# Designing a minibinder for a PUA-like RNA-binding domain

The target was the rRNA small subunit methyltransferase F RNA-binding PUA-like domain-containing protein from an Aquificota bacterium.

Target sequence: MTPLPLHEKKALLSWIEGTFGIPIKRLEPLLLFKKGRDIWMASPQLQEIALPSTTRAGARLARQDRRSYRLTTPAIQLLGRWATRRVVEITTQEGERYIRGEDLTLDSPPSIPRGQVIVRVHGRPLGSGLLEGEGIKNQIPVAQRVRKVL

Starting binder sequence: METPAEREERRLQMRFDIFVEIQKLDAMSDSPEVQSLVKDMFRVLRMFANGVPVEEVRKEIEKVRKKYPGFKDSKGFRKIMKMFEDLADEVE

All structures and binding outcomes described here were computed rather than measured.

## The target-facing sides of helices 1 and 2

In the first step, introducing glycine in place of Phe16 and isoleucine in place of Phe19 sharply lowered the binder's predicted affinity, and no reliable complex was obtained. Both rings had projected from helix 1 onto a largely nonpolar patch of the target. Phe16 had rested against its Thr92, Gly95, Glu96, Ile99, Val121 and Leu126, and Phe19 against its Ile99, Leu126, Ile140 and Val146. The edits probably left this patch underfilled, and glycine may also have weakened the helix, but their separate effects could not be resolved. The starting design remained the reference, the best design so far.

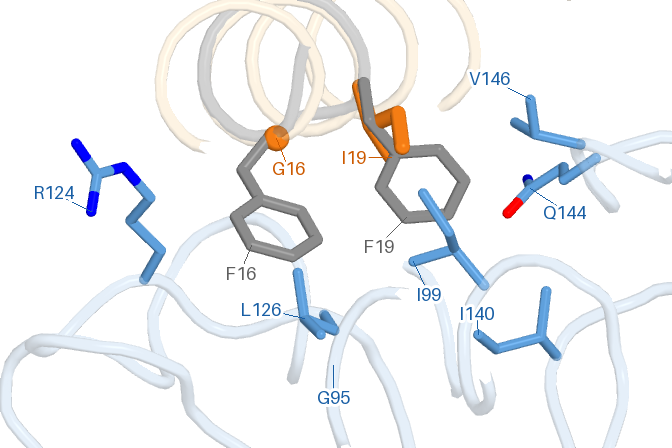
Glycine in place of Phe16 and isoleucine in place of Phe19, laid onto the reference pose near target Ile99, Leu126 and Val146, with old side chains gray, new ones orange and target residues blue. These views use one predicted model apiece and draw its polar contacts as dashes; the text counts only contacts that most of the models share.

With phenylalanine in place of Val34, in helix 2, the binder's modelled engagement with the target faded. Valine had only grazed the target's Leu51 and Thr55. The ring settled against Leu51, and binder Asp30 gained a salt bridge to target Arg60. These added contacts did not account for the decline, and the edit was dropped.

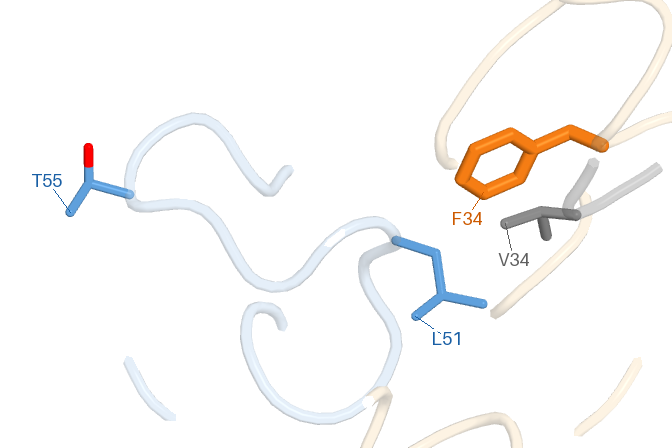
Phenylalanine in place of Val34, beside target Leu51 and Thr55.

Leucine in place of Phe42 was, by prediction, a large loss for binding, leaving the binder without a dependable pose. This helix 2 ring had lain against the target's Gln144, which also formed hydrogen bonds with binder Gln23 and Asp26. Leucine kept the nonpolar character but lacked the broad, flat face that may have supported this arrangement.

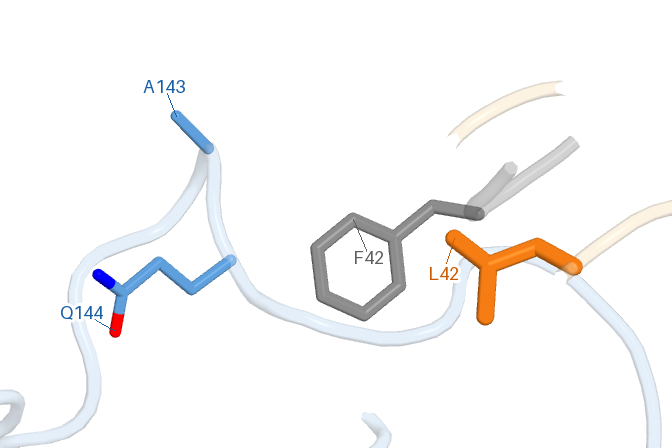
Leucine in place of Phe42, near target Ala143 and Gln144.

Phenylalanine in place of Leu45 seemed not to matter for computed binding. The ring preserved this helix 2 position's contact with target Val146 and also reached Ile99, while binder Ala49 and Asn50 formed hydrogen bonds with target Arg100. However, binder Phe19 lost its packing against target Ile140 and Val146, and Asn50 its packing against target Lys148. The gains and losses appeared to cancel, and the reference kept its leucine.

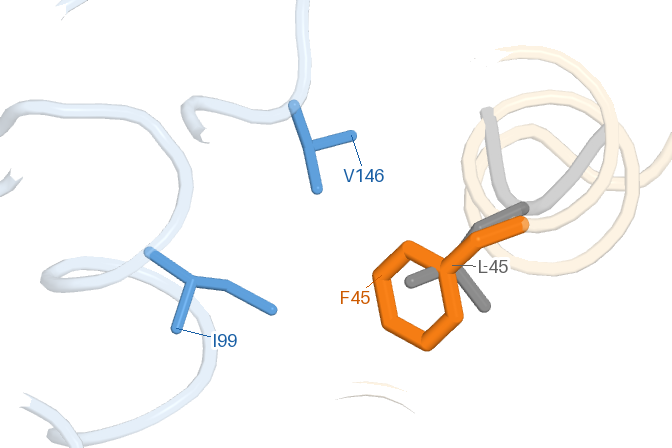
Phenylalanine in place of Leu45, with target Ile99 and Val146.

Introducing glutamine in place of Asn50 greatly reduced predicted affinity, and the binder could not be placed with confidence. From helix 2, the asparagine had hydrogen-bonded to the target's backbone at Arg147 and Val149 and nestled against Lys148 and Val149. Glutamine carries the same amide on a longer side chain, so the result suggested that these bonds depended on exact reach.

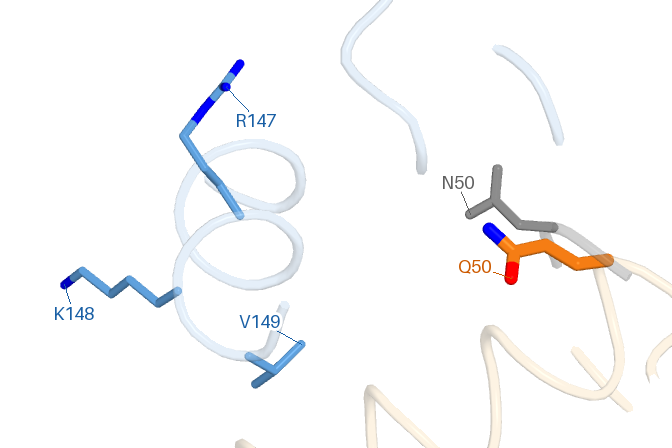
Glutamine in place of Asn50, near target Arg147, Lys148 and Val149.

The variant with serine in place of Phe42 was expected to engage the target far more weakly, and it too lacked a credible pose. A small hydroxyl side chain could not have covered target Gln144 as the ring had. Together with the leucine result, this pointed to a need for size and shape that neither replacement met.

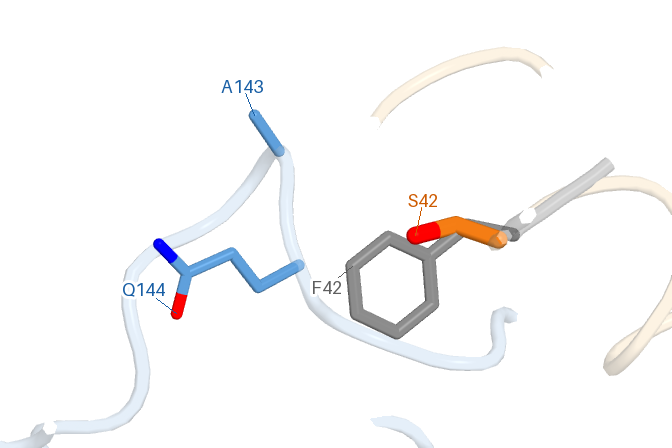
Serine in place of Phe42, near target Ala143 and Gln144.

## Along helix 1 and around the target's loops

Isoleucine in place of Lys24, in helix 1, amounted to a large predicted loss for binding. The lysine had leaned on target Leu78 while carrying its positive charge close to target Arg81. Isoleucine removed that apparent repulsion and still touched Leu78, so the contacts offered no explanation. The reference was unchanged.

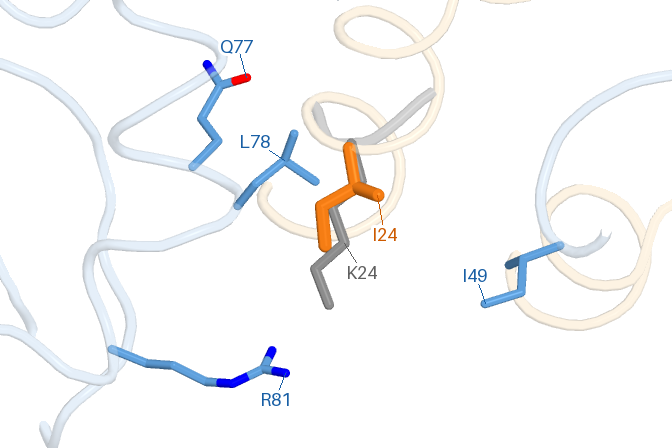
Isoleucine in place of Lys24, among target Ile49, Gln77, Leu78 and Arg81.

Methionine in place of Leu12 appeared to hurt modelled binding severely, with no trustworthy complex emerging. The leucine had sat against target Thr92 and Glu96, one turn of helix 1 from Phe16. Its compact, branched shape may have fitted this edge of the patch better than a longer, more flexible chain.

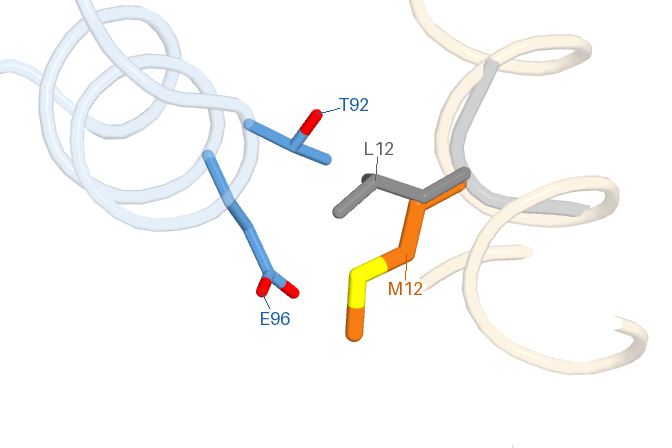
Methionine in place of Leu12, laid onto the reference pose beside target Thr92 and Glu96.

Introducing glutamate in place of Asn50 and leucine in place of Phe71 cut predicted affinity steeply and left the pose uncertain. Like glutamine, glutamate was longer than asparagine, and it also lacked an amide able to donate hydrogen bonds to the target's backbone. Phe71, in a binder loop, had rested on target Pro52, a common pairing of an aromatic ring with proline. Either edit, or both, could have been responsible.

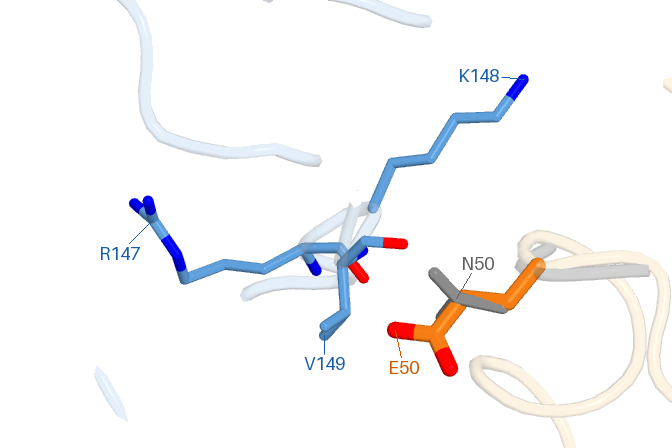
Glutamate in place of Asn50, laid onto the reference pose near target Arg147, Lys148 and Val149.

With glycine in place of Phe42, computed engagement fell away sharply, again without a reliable pose. No side chain remained to meet target Gln144, and helix 2 may have become less stable. Since leucine and serine had also fared badly, loss of the ring was the simplest shared explanation.

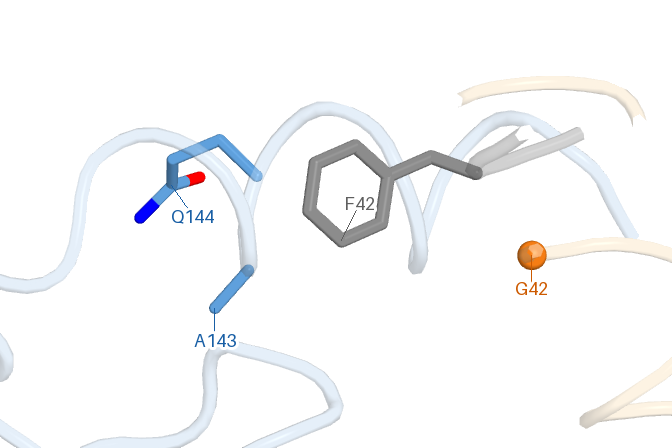
Glycine in place of Phe42, near target Ala143 and Gln144.

I read glutamine in place of Val20 as a large loss for predicted binding. This helix 1 valine had just brushed target Arg124 and Pro125. Glutamine hydrogen-bonded to target Gln77, including its backbone, and binder Asp30 gained a salt bridge to target Arg56. Meanwhile, binder Phe19 and Gln23 lost their contacts with target Leu126, and binder Met28 lost its backbone hydrogen bond to target Gly58. The new polar bonds apparently came at the expense of the helix's existing fit.

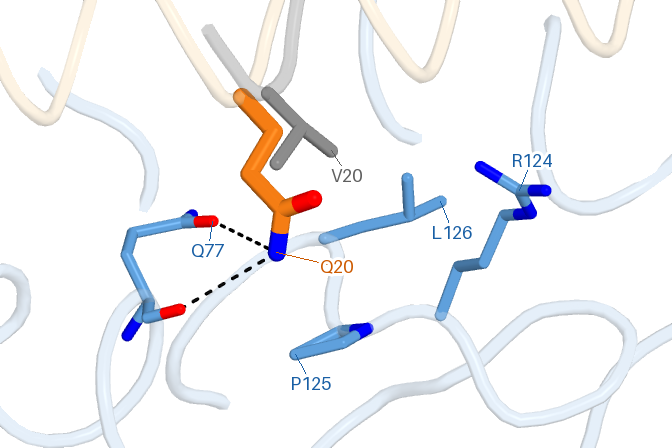
Glutamine in place of Val20, with target Gln77, Arg124, Pro125 and Leu126.

Isoleucine in place of Phe71 seemed to harm computed binding greatly, yielding no convincing complex. Made alone, this edit showed that the loop position was sensitive in its own right. A branched aliphatic side chain probably could not reproduce the ring's flat contact with target Pro52, which would also fit the earlier variant carrying leucine there.

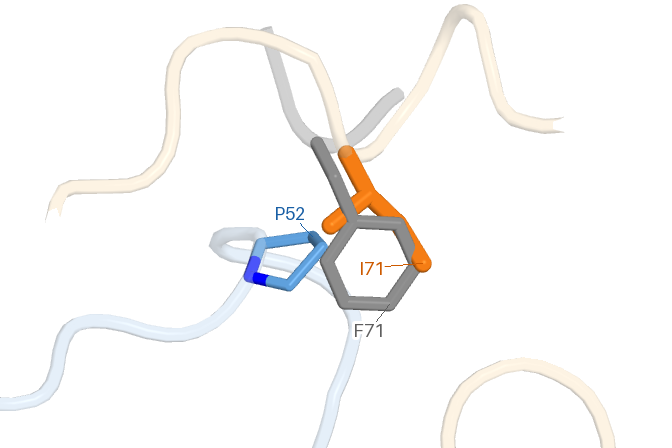
Isoleucine in place of Phe71, laid onto the reference pose beside target Pro52.

## Helix 1 and the binder's loops

Introducing glycine in place of Ala27 and glutamine in place of Gly70 lowered predicted affinity. Near the end of helix 1, the alanine had fitted against target Pro74 and Leu78, whereas glycine formed a backbone hydrogen bond with target Arg60. In the binder's loop, Gly70 had skimmed target Pro52, and glutamine found no lasting partner. Binder Val20 gained contact with target Gln77, but binder Gln23, Lys24 and Phe71 lost their contacts with target Leu126, Leu78 and Pro52, respectively. Those losses plausibly outweighed the gains, although neither edit could be singled out, and both were discarded.

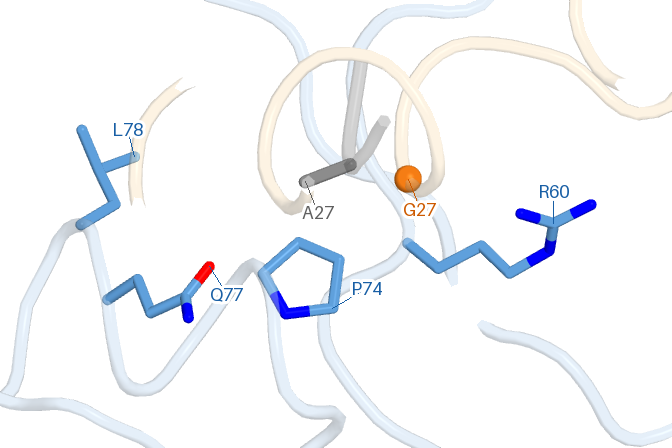
Glycine in place of Ala27, with target Arg60, Pro74, Gln77 and Leu78.

The variant with leucine in place of Gln13 and asparagine in place of Ser29 was predicted to engage the target more strongly. In helix 1, leucine kept the glutamine's contact with target Arg124 and added His122. In the loop after that helix, serine had hydrogen-bonded to the target's backbone at Arg56. Asparagine instead bonded to the backbone at Ile49 and Leu51 and lay against the target's Ala50, Leu51 and Thr54.

The pose also shifted. Binder Glu9 and Leu12 lost contacts with target Thr92, and Phe19 with target Leu126, while Glu9 reached target His122 and Val20 met target Gln77 and Leu126. Broader packing at position 13 and firmer anchoring at position 29 were both plausible causes of the gain. The edits were carried forward together as the new reference.

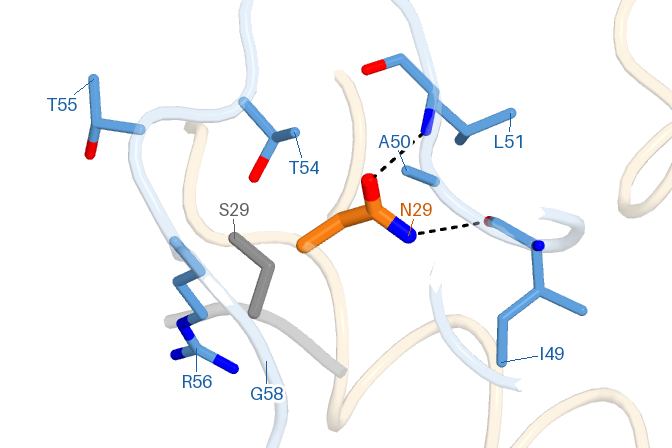
Asparagine in place of Ser29, among target Ile49, Ala50, Leu51, Thr54 and Arg56.

Alanine in place of Met28 was, by prediction, a gain for binding. In the new reference, this methionine at the end of helix 1 had touched target Leu46, Ile49, Ala50 and Gly58, with its backbone hydrogen-bonded to Thr54. Alanine touched only Ile49. Elsewhere, binder Leu12 recovered target Thr92 and Phe19 recovered target Leu126 and Val146, while Glu9, Val20 and Gln23 gave up contacts with target His122, Gln77 and Val142, respectively. The smaller side chain may have allowed the helix to settle onto the nonpolar patch. The edit was retained.

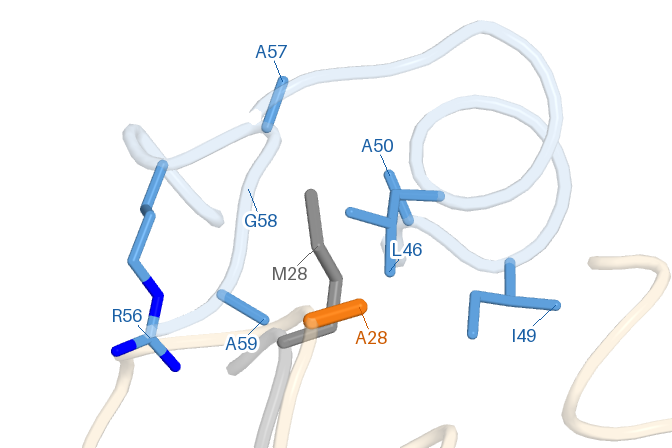
Alanine in place of Met28, near target Leu46, Ile49, Ala50 and Gly58.

## The interface as a whole

The best design combined Leu13, Ala28 and Asn29. Its predicted binding was far better than that of the starting design, and its interface was modelled with confidence.

Final binder sequence: METPAEREERRLLMRFDIFVEIQKLDAANDSPEVQSLVKDMFRVLRMFANGVPVEEVRKEIEKVRKKYPGFKDSKGFRKIMKMFEDLADEVE

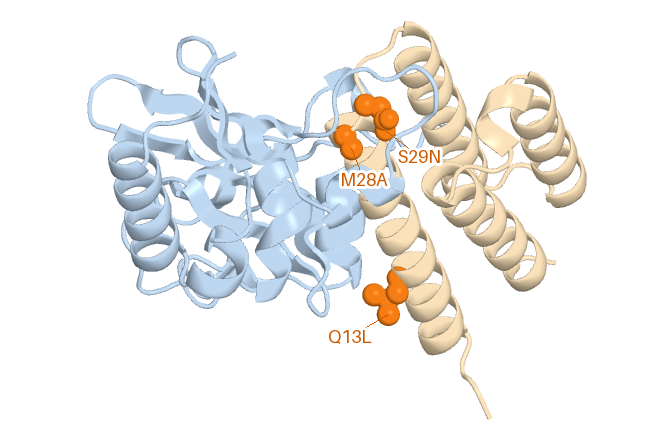
The whole final complex, with the target pale blue, the binder pale orange and the side chains that differ from the start shown as orange spheres.

The predictions favored a binder whose first helix covered the target's patch around Ile99 and Leu126 with large nonpolar side chains. Phe16 and Phe19, tested only as a pair, filled this role, with leucine preferred at position 12. Salt bridges from binder Arg15 to target Glu96 and from binder Asp17 to target Arg124 bordered the patch, although neither was tested. Further along the binder, the predictions favored phenylalanine at 42 against target Gln144, phenylalanine at 71 against target Pro52, and asparagine's short amide at 50 against the target's backbone. Position 45 accepted leucine or phenylalanine.

The predicted gains came from pairing leucine at 13 with a backbone-binding asparagine at 29, and then from a small side chain at 28, which was tested only in that setting. The predictions argued against replacing the binder's interface rings with smaller side chains, lengthening Asn50, or combining glycine at 27 with glutamine at 70. They also disfavored glutamine at 20, isoleucine at 24 and phenylalanine at 34, each of which looked locally attractive yet weakened the modelled binding.